Side Chains at a Minibinder Interface with DNA Polymerase III Subunit Chi

A tryptophan beside a loop bearing phenylalanine and proline marks this site on subunit chi of DNA polymerase III from Burkholderiales. The binder is a helical protein of 65 residues. Every structure and outcome here reflects a computed view of the interface rather than a laboratory measurement.

Target sequence: MSGEADGRVPTPGATAVAGRDPRAGAPGTGREIEFHLGVADKFDYACRLLRKIHARQLRCVVIGDARALTRLDAQLWSFDPQSFLPHMRLRAGQAIDPVLVRTPLWLADEAAVAGPADVLLNLGPQPADPQTLAQWARVVELVGDDEADLQAARQRWRLYRQAGHAPRDMRRDAGAGTGQGAPATPSADA

Starting binder: SEYLEIYLAMIKELLKEAEELAPEAAEYLRKARKEAEEARGDEKLALRIAFDSYKKVLKKVDEAR

The predicted pose of the binder on its target:
């Protein structure tokens, strides 16, 4: 139990992440959660989003199942070689070189083991821990266009609402169906 | 540069697997690490060497798994 407790859990009254309340789950302290639905290629979408987050000098933690993280890791190395996107896959329980803690883009089994970051990006199908969501400046949930991913997303949406958060359908909020707006831009309004 | 130090640390971690799974790629990566270190005064060149060599060797290690 002790190995994870002092790495990433904010201490009471000493939050390392700016602008967030570690007492997530209280009424009226819920946060918006962006759901990007109907994404035909989540991995290309994630690569483009991570590039824009990195260009704004923001830090991002990506969570997902092991197979999805392995695929995203590989694709990040090849999709835009001129960008030098520093990213690291963190496996659960892995001790890492202190230098690597400062990596701006993390792919992790659990968000708790990454250092301070601005954006949480969830590839699904499992939810992020609803009690930790208030600590992020931005939370993005990607949802593919296949039925299994849509069903998993409905479960995540319901869970987050039950925890007091405000899921938003970003495809509809960005004028879905007109084609004038690019897909809800990952430029991270932060 | 912070990014160069991150890439050099990533190379060190990848070498642990490459030495077992893809020895020829590990030798290439060791040489590339030395070249990136020697190019430290030219940050863009050092980053290019570290990035390209890491990417290439990661692919070989993944194929060997």
């Amino acid at each position: 139990m002790s190995g994870e407790a002092d790495g990433r859990v904010p201490t009471p009254g000493a939050t390392a992440v700016a602008g967030r309340d570690p007492r997530a789950g209280a009424p009226g302290t819920g946060r918006e959660i962006e759901f990007h639905l109907g994404v035909a290629d989540k991995f290309d979408y994630a690569c483009r989003l991570l590039r824009k987050i990195h260009a704004r000098q923001l830090r991002c933690v990506v969570i997902g199942d092991a197979r999805a993280l392995t695929r995203l890791d590989a694709q990040l190395w090849s999709f835009d070689p001129q960008s030098f996107l520093p990213h690291m896959r963190l496996r659960a329980g892995q001790a890492i070189d202190p230098v690597l803690v400062r990596t701006p883009l993390w792919l992790a089994d659990e968000a708790a083991v990454a250092g301070p970051a601005d954006v949480l990006l969830n590839l699904g199908p499992q939810p992020a821990d609803p009690q930790t969501l208030a600590q992020w400046a931005r939370v993005v949930e990607l949802v593919g266009d296949d039925e299994a991913d849509l069903q998993a997303a409905r479960q995540r949406w319901r869970l987050y609402r039950q925890a007091g958060h405000a899921p938003r359908d970003m495809r509809r909020d960005a004028g879905a169906g007109t084609g004038q707006g690019a897909p809800a831009t990952p430029s991270a309004d932060a | 540069s912070e990014y160069l130090e991150i890439y050099l640390a990533m190379i060190k971690e990848l070498l642990k697997e490459a030495e077992e799974l893809a020895p020829e790629a590990a030798e290439y990566l060791r040489k590339a690490r030395k070249e990136a270190e020697e190019a430290r005064g030219d940050e863009k060149l050092a980053l290019r060497i570290a990035f390209d060599s890491y990417k290439k060797v990661l692919k070989k290690v993944d194929e060997a798994r």

Binder helix 3 lies against the target's Trp77 and Phe84, while helix 1 reaches His54, Trp77, Pro86 and the loop from Val99 to Pro104. Each mutant is compared with the parent, the best design so far.

The first substitution, I6V, lowers predicted binding. Ile6 in binder helix 1 rests against target Thr103, whereas the valine mutant cannot be placed reliably on the target. Valine is one carbon smaller and may fall short of that surface.

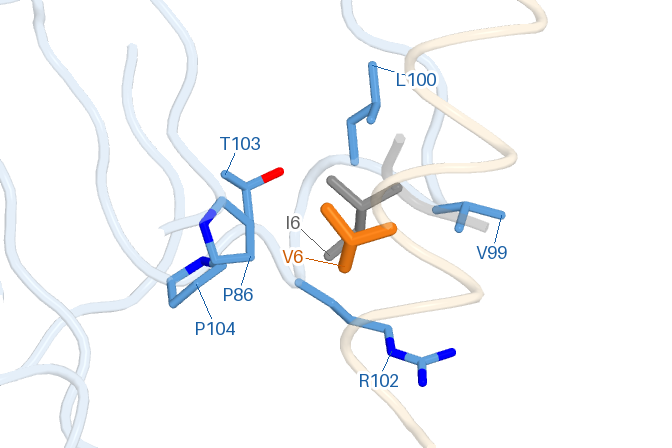
I6V near target Pro86, Thr103 and Pro104, with the old side chain gray, the new one orange and target residues blue. Only one of the repeated predictions is pictured each time, with dashes for its possible hydrogen bonds; the discussion ignores those that don't recur across predictions.

If L58M is tested, it should come out level with the parent. Leu58 in binder helix 3 touches target Trp77, while methionine makes no lasting contact, suggesting that this packing contributes little. Leucine stays.

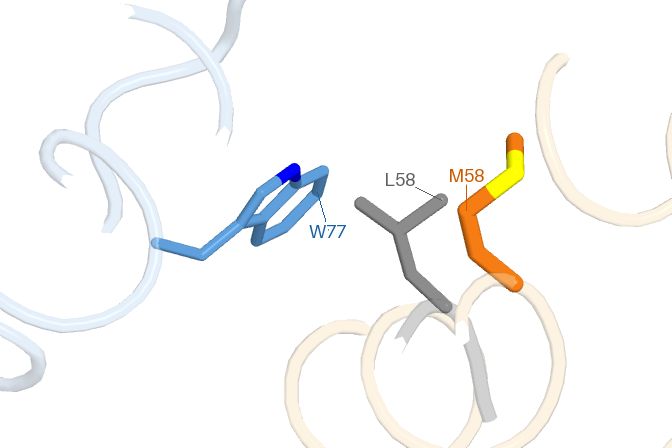
L58M beside target Trp77.

I6T is expected to weaken binding. The binder's Ile6 contact with target Thr103 gives way to an uncertain binding mode. Threonine, like valine, keeps the branching but shortens the side chain, so reach probably matters here. Isoleucine is retained.

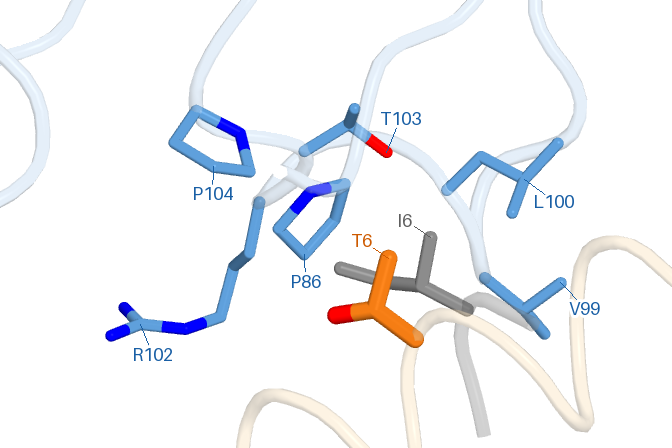
I6T among target Pro86, Arg102, Thr103 and Pro104.

With E2R, R48K, Y54E and L58V together, predicted binding goes down. In the parent, Glu2 forms a salt bridge with target Arg102, Arg48 hydrogen-bonds to the target backbone at Pro81, and Tyr54 and Leu58 lean on target Trp77. The mutant has no dependable placement and is dropped. Like charges meeting at Arg102, or a carboxylate beside Trp77, could be responsible, but the effects cannot be separated.

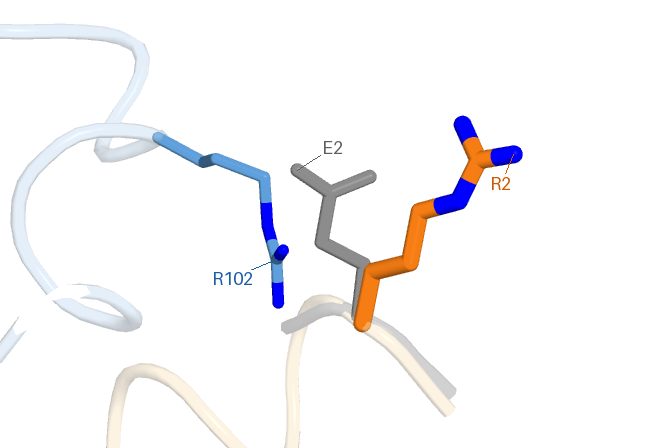
E2R near target Arg102, with the mutant laid onto the parent's pose.

F51W should finish about even with the parent. Binder Phe51 sits against target Trp77, Pro81 and Phe84. Tryptophan keeps these and adds Leu85, while binder Tyr3 loses touch with target Pro104. A larger ring apparently offers no net benefit, and the parent stands.

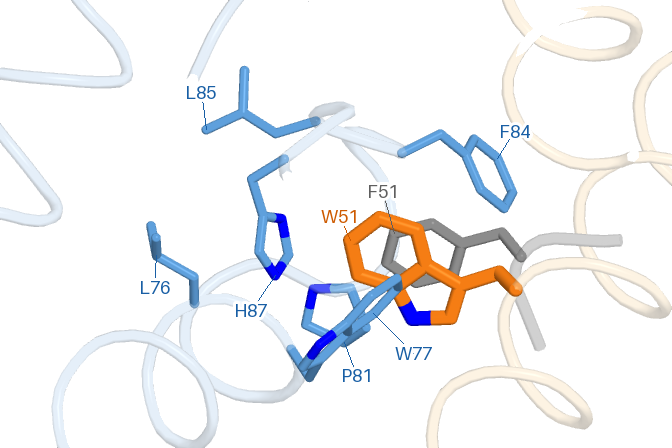
F51W among target Trp77, Pro81, Phe84 and Leu85.

The expectation for F51R is stronger binding. Arginine still lies against target Trp77 and Phe84, and it adds hydrogen bonds to the backbone of Pro81 and Ser83. Its hydrocarbon stem can pack while its tip donates to carbonyl oxygens, which phenylalanine cannot do. This seems to outweigh the loss of binder Tyr7's bond to target Leu85, Arg48's bond to target Pro81 and Met10's contact with target Met88. The mutant becomes the parent.

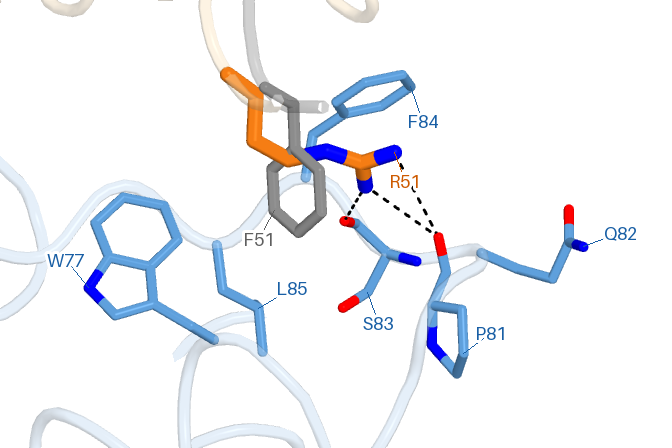
F51R with target Trp77, Pro81, Ser83 and Phe84.

For Y3D, predicted binding rises sharply. Binder Tyr3 hydrogen-bonds to target His54 and touches His54, Pro86 and Pro104; aspartate keeps just the hydrogen bond and the Pro86 contact. Meanwhile binder Ile6 reaches target Pro86, and binder Tyr7 and Met10 recover their lost interactions. The smaller residue may let helix 1 settle more snugly. Y3D is carried forward.

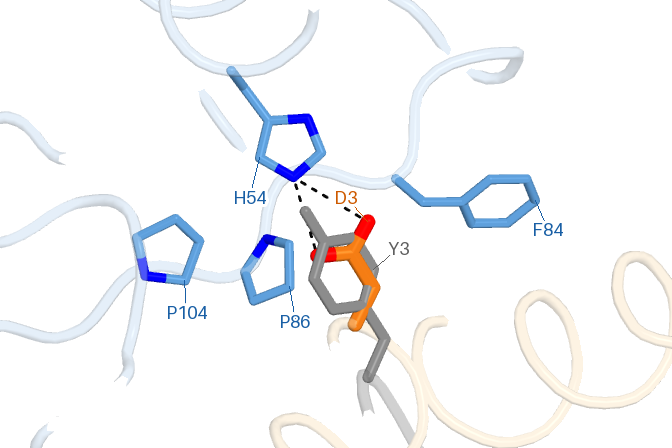
Y3D near target His54, Pro86 and Pro104.

If tested, L47F should fall far behind the parent. Both side chains touch target Phe84, but in the mutant, binder Arg48 loses that ring, Ile6 loses target Arg102, and Arg65 approaches the like-charged target Arg91. The bulkier residue may shift the whole binder. Leu47 stays.

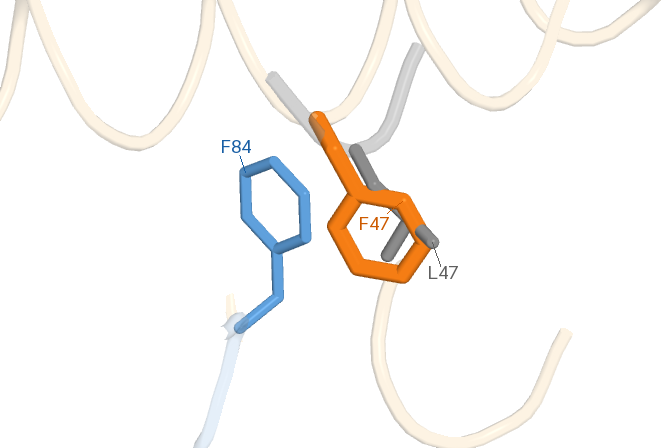
L47F beside target Phe84.

Together, E2D, E13L, K44R and R48H are expected to strengthen binding. Binder Glu13 touches target Leu100 but sits near the similarly negative Asp97; leucine removes that charge and nestles against Asp97, Val99 and Leu100. Where binder Lys44 only grazes target Phe84, arginine packs there and hydrogen-bonds to Gln82. Asp2 preserves the salt bridge to target Arg102, and His48 the contact with target Phe84, though binder Ala9 and Met10 lose target Leu100. No single substitution can take the credit, and all four enter the parent.

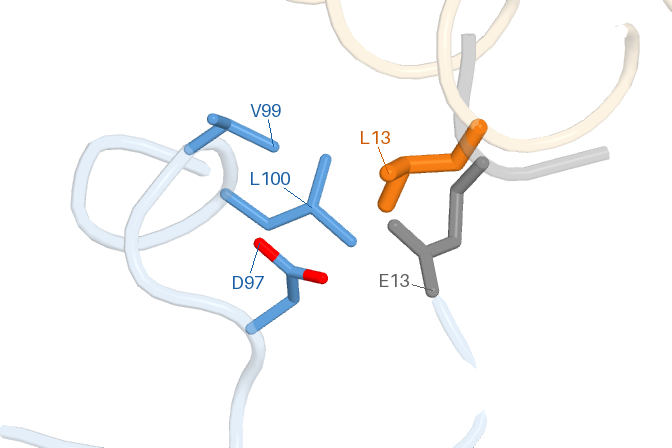
E13L with target Asp97, Val99 and Leu100.

With Y7R, predicted binding drops steeply. Binder Tyr7 fits among target Trp77, Phe84 and Pro86 and hydrogen-bonds to the Leu85 backbone. The arginine mutant finds no well-defined position, plausibly because this nonpolar cluster suits a ring better than a charge. Tyrosine remains.

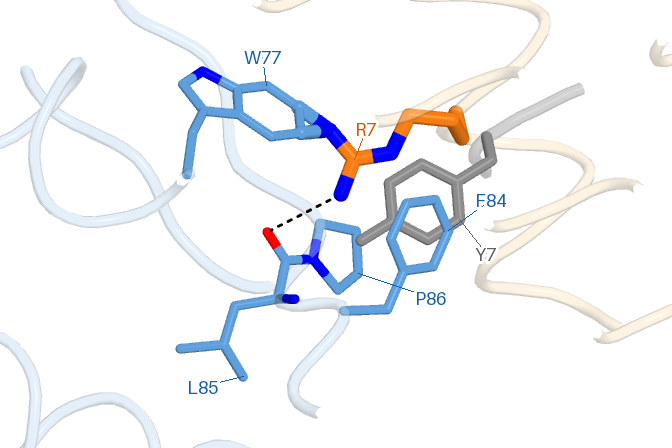
Y7R among target Trp77, Phe84, Leu85 and Pro86.

L13Q should roughly match the parent in a test. Glutamine keeps only target Leu100 from leucine's contacts, while binder Ala9 regains Leu100 and Ile6 loses target Pro104. Any benefit of replacing the binder's Glu13 may therefore owe more to removing charge than to adding packing. Leucine is kept.

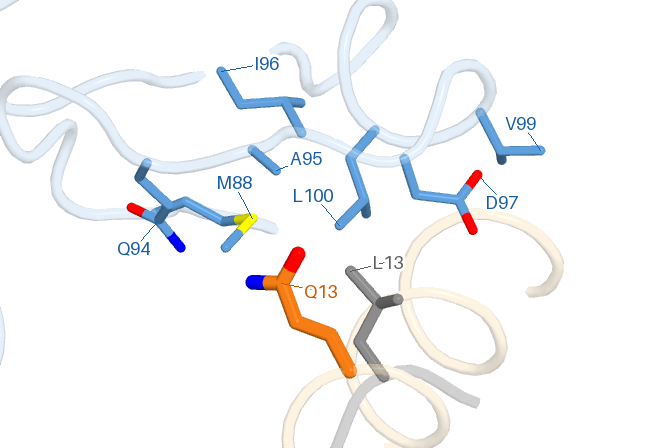
L13Q near target Asp97, Val99 and Leu100.

The combination of D3V, I6L, Y7A and R44E is expected to weaken binding greatly. It strips away the groups that bond to target His54 and Leu85, reshapes the side chain against Thr103, and reverses the charge facing Gln82. No credible arrangement emerges, and the parent stands. Losing the binder's Tyr7 ring is a likely contributor, though it is not isolated here.

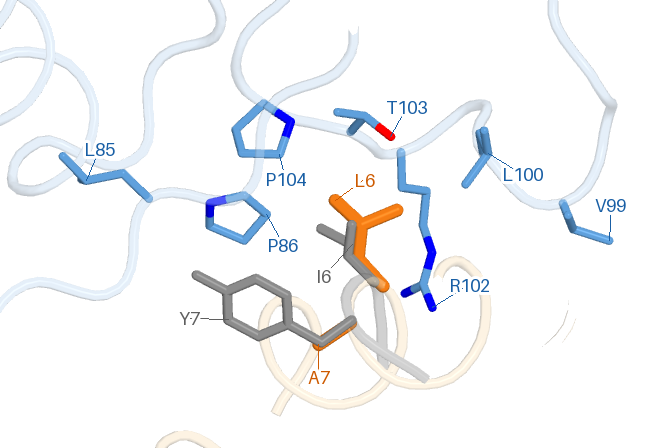
I6L and Y7A near target Leu85, Pro86 and Thr103, with the mutant overlaid on the parent's pose.

For R44Q, predicted binding stays put. Glutamine gives up arginine's hydrogen bond to target Gln82 and merely brushes Phe84, while binder Met10 gains target Leu100. That hydrogen bond appears dispensable, although the parent keeps Arg44.

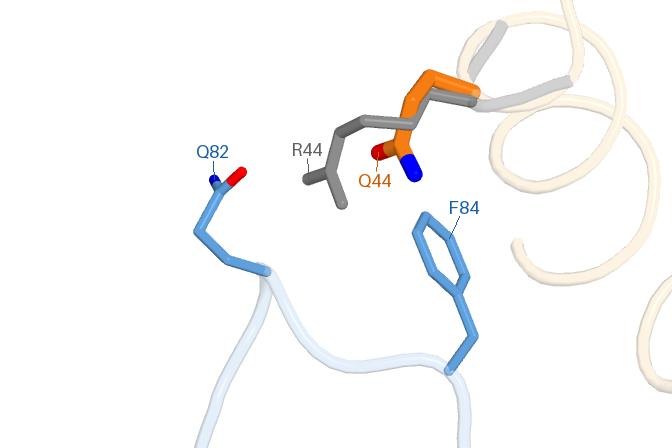
R44Q beside target Gln82 and Phe84.

A mutant with Y7D, R44S, H48L and Y54P should trail the parent by a wide margin. The replaced residues all touch target Trp77 or Phe84, and without them the binder's placement is unresolved. Aspartate puts charge where a ring fitted, and proline may disrupt helix 3, but neither can be blamed alone. The set is discarded.

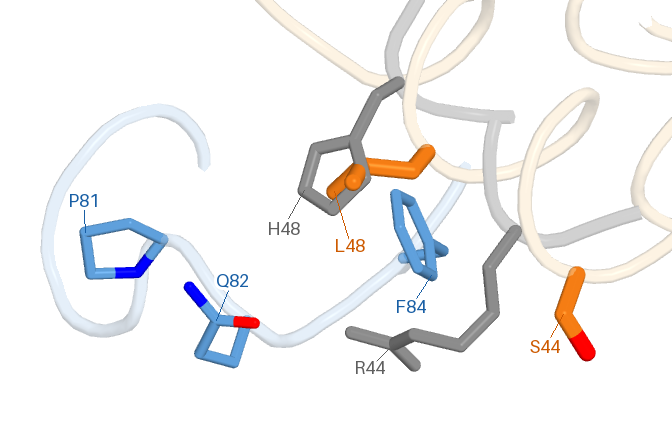
H48L and R44S near target Pro81, Gln82 and Phe84, with the mutant superimposed on the parent's pose.

E5D, R44W, R51W and Y54E together are predicted to weaken binding severely. Binder Glu5 only skims target Arg102, whereas Arg44 and Arg51 bond to the target loop and Tyr54 rests on target Trp77. The mutant yields no trustworthy contacts to explain the result. Earlier comparisons favor arginine over tryptophan at position 51, which may account for part of the loss. The parent is unchanged.

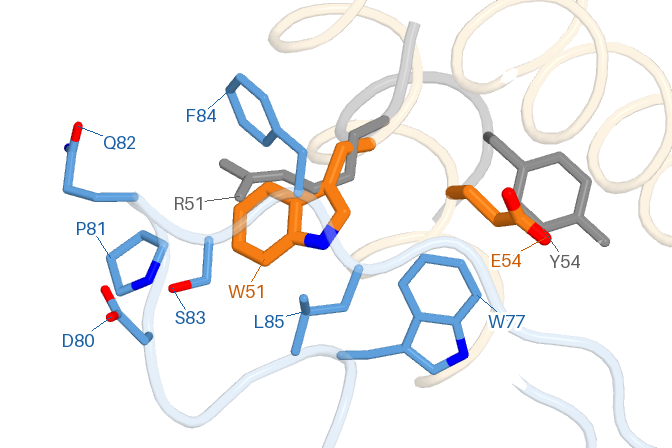
R51W and Y54E with target Trp77, Pro81, Ser83 and Phe84.

The best design carries E2D, Y3D, E13L, K44R, R48H and F51R, and is predicted to bind far better than the start, with a confidently modelled interface.

Final binder: SDDLEIYLAMIKLLLKEAEELAPEAAEYLRKARKEAEEARGDERLALHIARDSYKKVLKKVDEAR

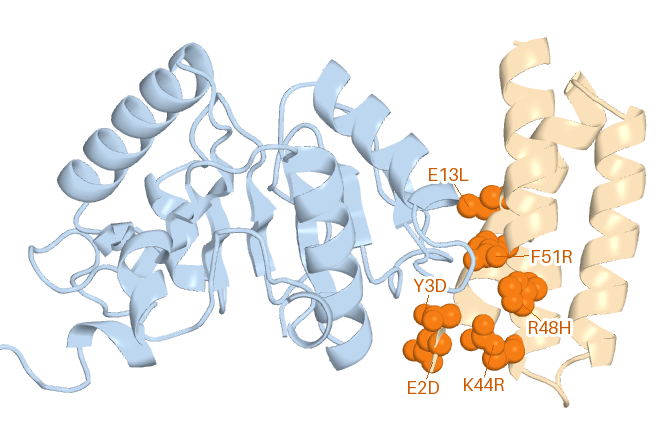
The final complex, with the target pale blue, the binder pale orange and side chains that differ from the start as orange spheres.

On binder helix 1, the predictions favor a small hydrogen-bond acceptor, aspartate, at position 3 facing target His54; isoleucine at 6 against target Pro86 and Thr103; and tyrosine at 7 among target Trp77, Phe84 and Pro86. With less certainty, they favor an acid at 2 for target Arg102 and an uncharged residue at 13 beside target Asp97.

On helix 3, they favor leucine at 47 against target Phe84 and arginine at 51, which combines packing with hydrogen bonds to the target's loop backbone. Positions 44 and 58 tolerate some variation. The predictions argue against shortening Ile6, putting a charge in place of Tyr7, or giving position 47 a bulky ring, and, on the evidence of combined substitutions only, against glutamate or proline at binder position 54.